# A nanobody against an IS200/IS605 family transposase

Target, a bacterial IS200/IS605 family transposase: MEYQRDEHRVHLIVYHLVWTPKRRKAVLTGAIGLDCRALIEAKCTEKGWDVIELAVQPDHIHLFVRVWPNVSAADVVKECKGVTSHDLRVKYPSLRRLPSLWTRSYFAATAGNVSSETVKRYIEAQKGI

Starting nanobody (both chains numbered sequentially): QVQLVETGGGLVQPGGSLRLSCTASGFTIDDAFMNWVRQAPGKGLEWLSGILVIIGLIYYADSVKGRFTISRDNAKNTLYLQMNSLQPDDTAVYFCAKFDGVVVEDLSSVDGVIWGQGTQVTVSS

A model of the two together, with the target as the first chain:
Amino acid sequence: MEYQRDEHRVHLIVYHLVWTPKRRKAVLTGAIGLDCRALIEAKCTEKGWDVIELAVQPDHIHLFVRVWPNVSAADVVKECKGVTSHDLRVKYPSLRRLPSLWTRSYFAATAGNVSSETVKRYIEAQKGI
Amino acid sequence: QVQLVETGGGLVQPGGSLRLSCTASGFTIDDAFMNWVRQAPGKGLEWLSGILVIIGLIYYADSVKGRFTISRDNAKNTLYLQMNSLQPDDTAVYFCAKFDGVVVEDLSSVDGVIWGQGTQVTVSS
Repeated sequence: MEYQRDEHRVHLIVYHLVWTPKRRKAVLTGAIGLDCRALIEAKCTEKGWDVIELAVQPDHIHLFVRVWPNVSAADVVKECKGVTSHDLRVKYPSLRRLPSLWTRSYFAATAGNVSSETVKRYIEAQKGI
Repeated sequence: QVQLVETGGGLVQPGGSLRLSCTASGFTIDDAFMNWVRQAPGKGLEWLSGILVIIGLIYYADSVKGRFTISRDNAKNTLYLQMNSLQPDDTAVYFCAKFDGVVVEDLSSVDGVIWGQGTQVTVSS
């Protein structure tokens, strides 16, 4: 019965992750942007990570993802950056001119207290950059 | 060669205000995740606020939300912390830091770190 209680009390973690192309180049447009979205979604599915929201903007990415507690924000960012940098640079020669697709930095927060509506408002507020 | 230098600390009465500055050299803050962290006497590090400078994304710890304001001036390569309604419990050494990434409010998960030397803030009547 304790395992059944523990199973009913499994607490997933939601991360809000943000990162940007090198030098904030607005490269995530058109086919590149669509492929970037698909690669991130496929990687998350492969890893068993649940994508709540994914916004691929021309010059940055917002990912809200639900994961098991043993999955770190750094793990998610590393996997997503890795597959997108590799596969996009193979497919799109123009991206090989950058020393890497992504900056090293990322933002991470736990988003358990942040609604999808709050996320959407936050993303909309950033468009005035 | 890479350096962060905090200034603006000092002694202030309860309820008072201070503005801390942090000037970066050897890198630009333009695409960095810049943060303020403090250490009260005999205590561990406490993350206060961070900004992903390139898009202006800001977060605050609950302990300072509404009283502290993070901002920056990219042209001066400088990060700021405006601290209002200061109380004795805000007495600490305040550090500016560049993180590659951190889960906010959880410094045990920090990626890649450059620290400043800190500036003392003392709130005392």

All structures and binding effects here are model predictions, and experiments might show otherwise.

## CDR2 and CDR3 across the target's sheet

With the starting nanobody as the reference, what do Y to M at position 59 and D to F at position 100 do?

Result: The mutant is predicted to bind more weakly. In the reference, Y59 of CDR2 hydrogen-bonds to target H16 and rests on F107 and A109, while D100 of CDR3 forms a salt bridge with target R104. The mutant has no reliable pose, but neither new side chain could keep those polar contacts.

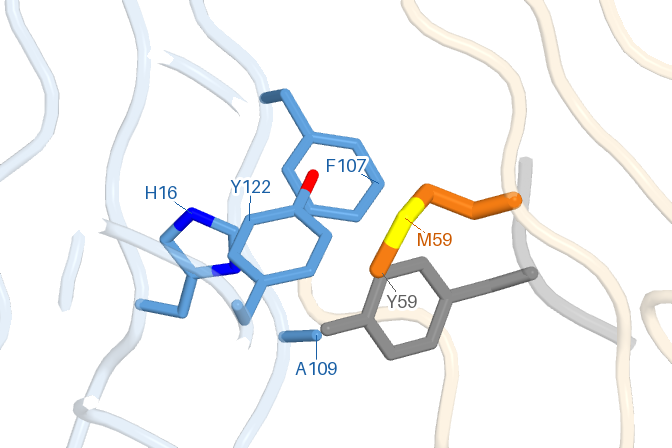
Y to M at position 59 (old side chain gray, new orange), with target H16, F107, A109 and Y122 in blue. Here and below, any dashes link polar atoms that lie close in one sampled model; the text counts only contacts that most of the models share.

How do I to V at position 55 and V to I at position 103 fare?

Result: Predicted binding is far weaker. I55 lies against target H60, and V103 against target Y15. The mutant cannot be placed confidently, but since each replacement changes just one carbon, at least one site may demand a precise fit.

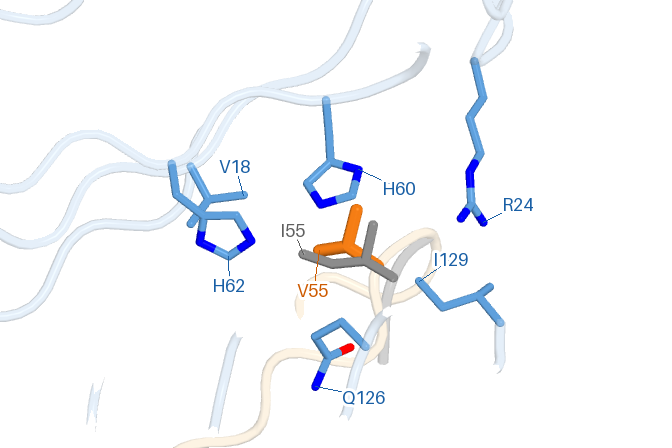
I to V at position 55, overlaid on the reference pose near target V18, R24, H60 and H62.

What follows from G to N at position 56 and V to G at position 104?

Result: The calculation disfavors the pair and leaves the pose uncertain. G56 only grazes target Q126, whereas V104 covers target A109 and pairs with the backbone of A108. Glycine at 104 removes a nonpolar side chain and may loosen that pairing.

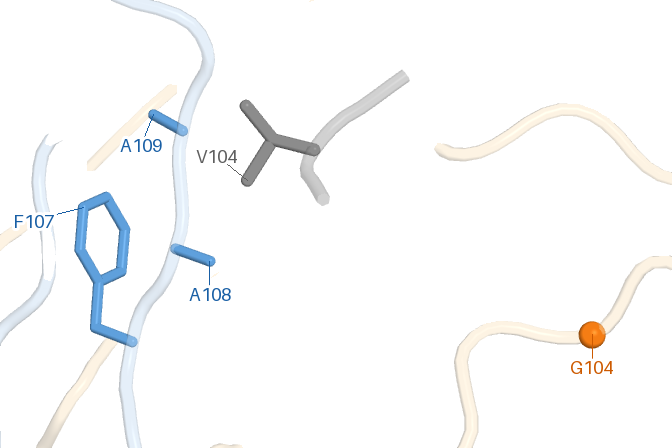
V to G at position 104, overlaid on the reference pose beside target F107, A108 and A109.

What about I to D at position 55 with D to I at position 100?

Result: By the model, this mutant is far less likely to bind, and no clear pose emerges. A charge replaces the nonpolar contact with target H60, and the acid that pairs with target R104 is gone. Either could be responsible.

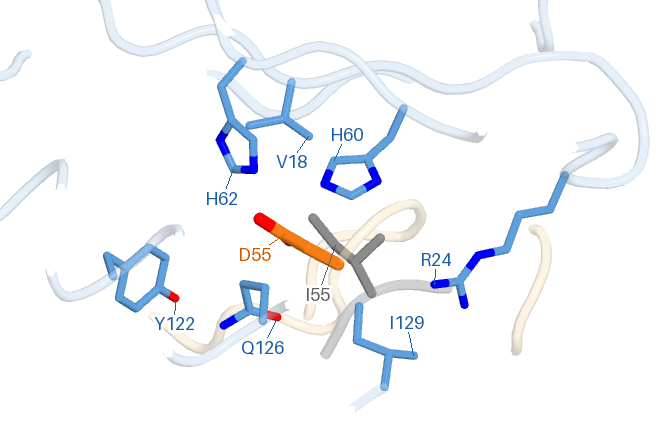
I to D at position 55, overlaid on the reference pose near target R24, H60 and H62.

## CDR1 and CDR2 side chains

What does D to S at position 31 do alone?

Result: It is predicted to be strongly deleterious, with no dependable pose. D31 of CDR1 only brushes target loop residues T103 and S105, so its contacts do not explain the large effect.

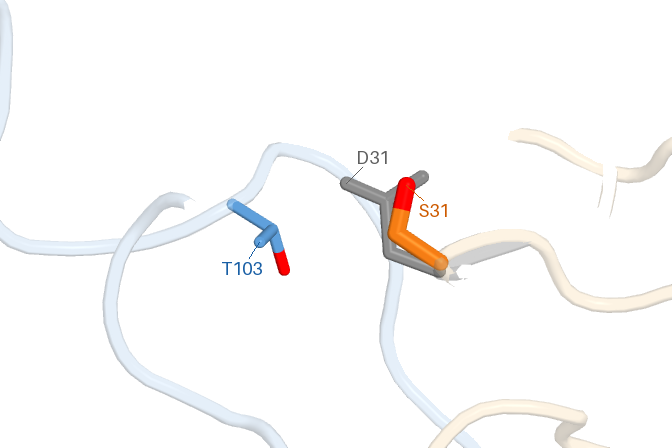
D to S at position 31, overlaid on the reference pose near target T103.

How does the nanobody respond to G to Y at position 56 and L to G at position 57?

Result: Predicted binding is weaker, and the pose is unresolved. L57 meets target V18, F107 and Y122, a nonpolar contact that glycine cannot supply. A bulky tyrosine near target Q126 might also fit poorly.

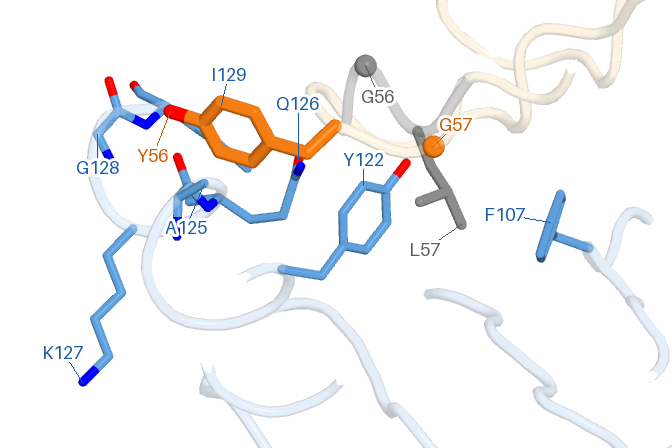
G to Y at position 56 and L to G at position 57, overlaid on the reference pose near target F107, Y122 and Q126.

What is the effect of Y to W at position 59?

Result: The mutant is predicted to bind more tightly and becomes the reference. W59 keeps the contact with target F107, trades A109 for V18, and hydrogen-bonds to helical Y122 instead of H16. The larger ring plausibly covers this nonpolar patch better. Elsewhere, binder F33, I55 and V104 gain contacts with target Y106, T20 and F107, respectively, while binder V103 leaves target Y15.

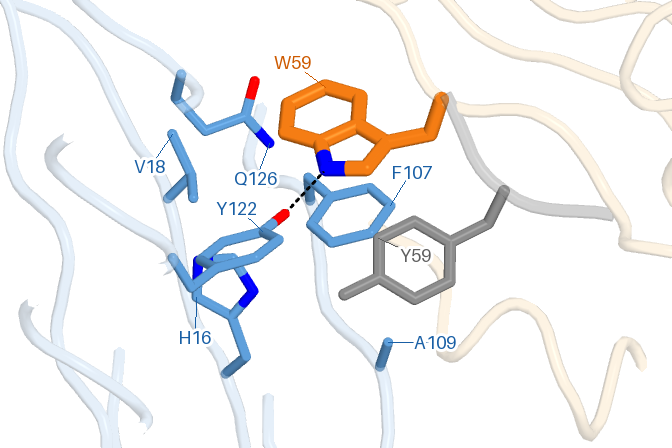
Y to W at position 59, among target H16, V18, F107 and Y122.

## The CDR3 strand and neighboring CDR2

With W59 in place, what does E to W at position 105 do?

Result: The calculation strongly disfavors it. E105 lies along target A109 and T110, hydrogen-bonding to both the backbone and side chain of T110. The new pose is uncertain, but tryptophan lacks the carboxylate that probably anchors this spot.

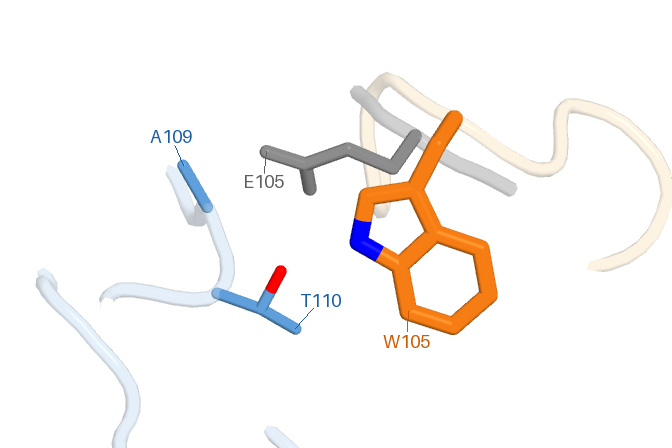
E to W at position 105, overlaid on the reference pose beside target A109 and T110.

How do V to I at position 104 and E to Y at position 105 compare with the reference?

Result: The mutant is predicted to bind far more weakly and has no trustworthy pose. V104 fits against target F107 and A109, where isoleucine may be crowded. Losing glutamate's bonds to target T110 could also account for the drop.

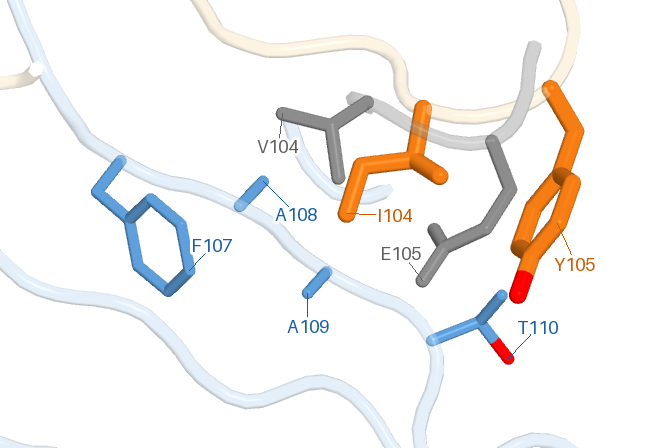
V to I at position 104 and E to Y at position 105, along target F107 through T110.

What happens with L to F at position 57 and V to G at position 102?

Result: Predicted binding is stronger, and both replacements enter the reference. In the W59 design, L57 only skims target V18, H60, H62 and Q126, whereas F57 presses against both histidines, whose rings may suit an aromatic partner. Binder position 102 swaps a backbone hydrogen bond with target A108 for one with Y106, perhaps through glycine's flexibility. Binder V103 also gains target Y15 and A109, and binder I55 reaches target R24. Neither replacement can be credited alone.

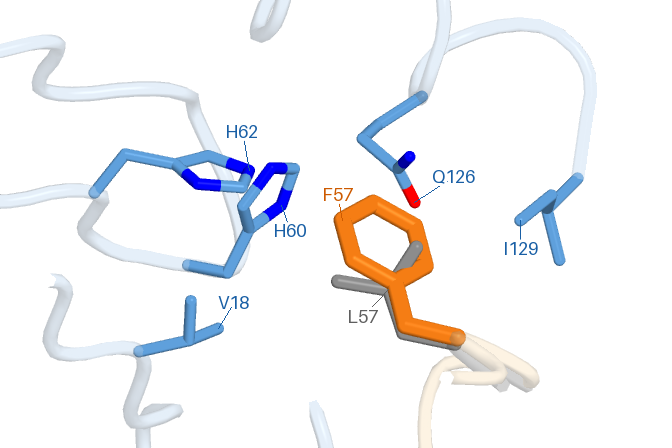
L to F at position 57, near target V18, H60, H62 and I129.

## CDR1 and CDR2 at the target's loops and sheet

What does D to H at position 31 do in this reference?

Result: Binding is less likely, by the model. The backbone of D31 now hydrogen-bonds to target S105, whereas H31 makes only glancing contact with target R23 and S105. The lost bond may explain the decline.

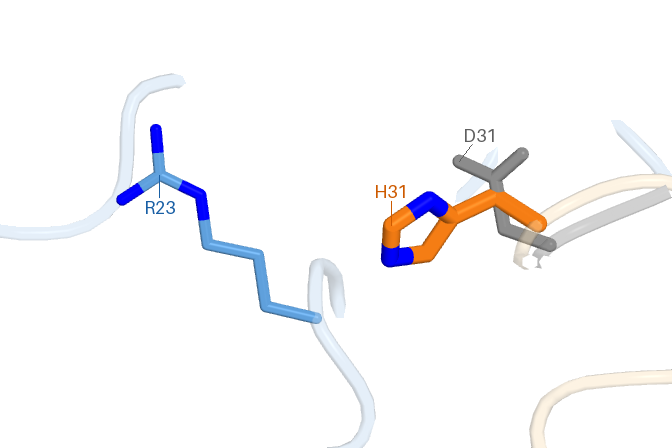
D to H at position 31, beside target R23.

How does L to G at position 52 fare?

Result: Predicted binding is far weaker, without a settled pose. L52 sits against target V18, so removing its side chain probably leaves a gap and may make CDR2 too flexible.

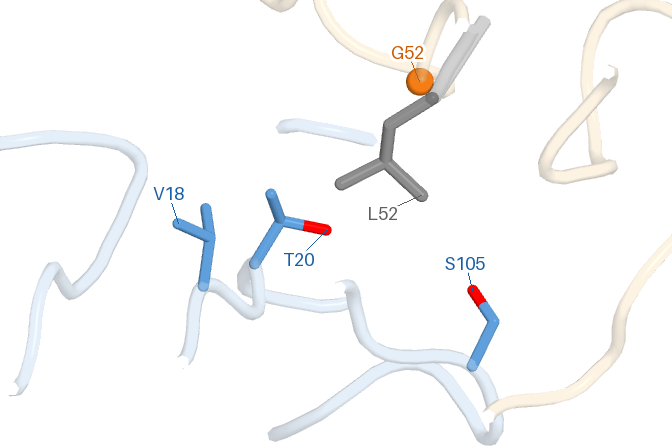
L to G at position 52, near target V18, T20 and S105.

What comes of I to L at position 54 with W to Y at position 59?

Result: The pair is predicted to be beneficial and becomes the reference. L54 keeps contact with target R23 and R24 but gives up T20 and a backbone hydrogen bond to R24. Y59 keeps target F107 but loses V18 and the bond to Y122. Binder L52 gains target Y106 and F107, binder F57 gains target H16 while leaving H60, and D100 loses its salt bridge to target R104. Since tryptophan was favored over tyrosine as a single replacement, the benefit may reflect L54 or a repacking of CDR2 around F57.

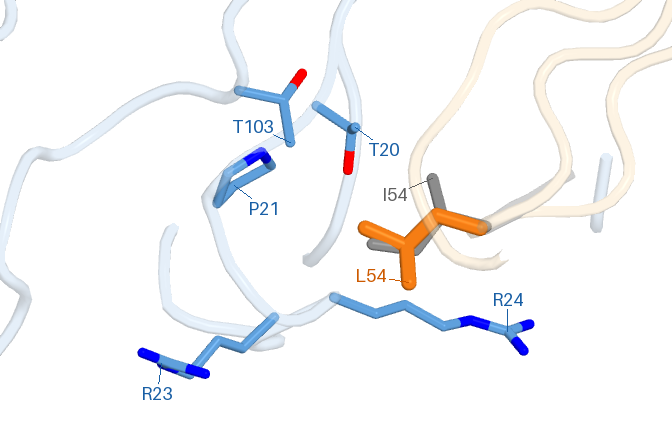
I to L at position 54, near target T20, P21, R23 and R24.

What do L to F at position 52 and F to L at position 57 do together?

Result: The calculation strongly disfavors the exchange. F52 retains target V18, Y106 and F107 and adds T20. However, F57 spans target H16, V18, H62, F107 and I129, while L57 meets only target H60. Binder D31 also loses its bond to target S105. These losses seem to outweigh new contacts made by binder W47, I55 and Y59.

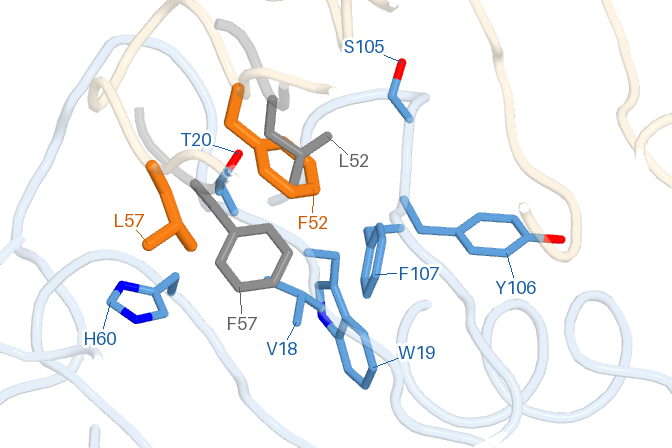
L to F at position 52 and F to L at position 57, among target V18, T20, H60, Y106 and F107.

What is the effect of D to Y at position 31 and F to Y at position 33?

Result: The mutant is predicted to bind far more weakly. Y31 leans on target R23 instead of bonding to S105, while Y33 still meets target Y106 and F107. The pose shifts, separating binder L52, L54 and I55 from target Y106, R23 and R24, respectively. Added bulk in CDR1 may be displacing CDR2.

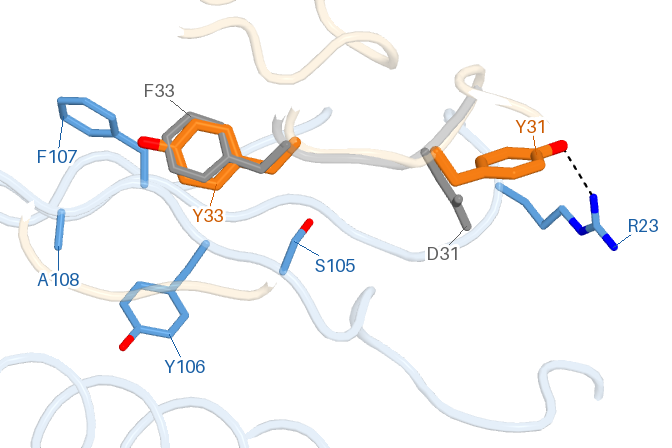
D to Y at position 31 and F to Y at position 33, near target R23, S105, Y106 and F107.

## The whole interface

The best design carries I to L at position 54, L to F at position 57 and V to G at position 102, and is predicted to bind far more tightly than the start.

Its sequence: QVQLVETGGGLVQPGGSLRLSCTASGFTIDDAFMNWVRQAPGKGLEWLSGILVLIGFIYYADSVKGRFTISRDNAKNTLYLQMNSLQPDDTAVYFCAKFDGGVVEDLSSVDGVIWGQGTQVTVSS

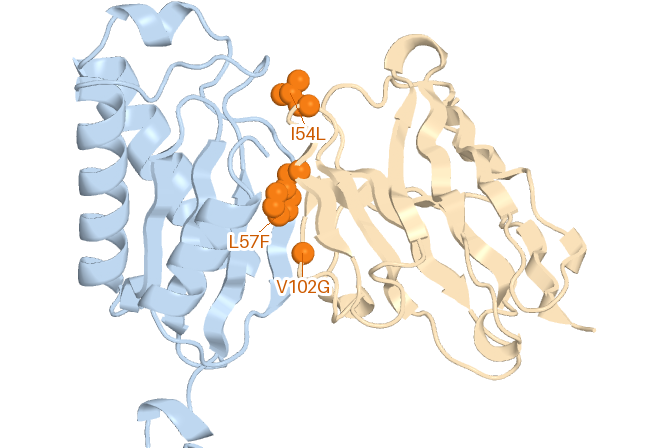
The final complex, with the target pale blue, the nanobody pale orange and side chains that differ from the start as orange spheres.

The predictions favor a nonpolar, partly aromatic surface over target V18, Y106 and F107, supplied by binder F33, L52, F57 and Y59, with tryptophan also suitable at 59. Aliphatic L54 and I55 extend it to the target loop around R23 and R24.

In CDR3, they favor backbone hydrogen bonds from D100, G102 and V104 to target Y106 and A108, compact valines at 103 and 104, and glutamate at 105 facing target T110. Aspartate is preferred over every alternative tried at binder positions 31 and 100, although the best design lacks the salt bridge to target R104.

The calculations argue most directly against glycine at binder position 52, tryptophan at 105, and serine or histidine at 31. Paired replacements also caution against a shorter or charged residue at 55, glycine at 57 or 104, and a hydrophobic residue at 100.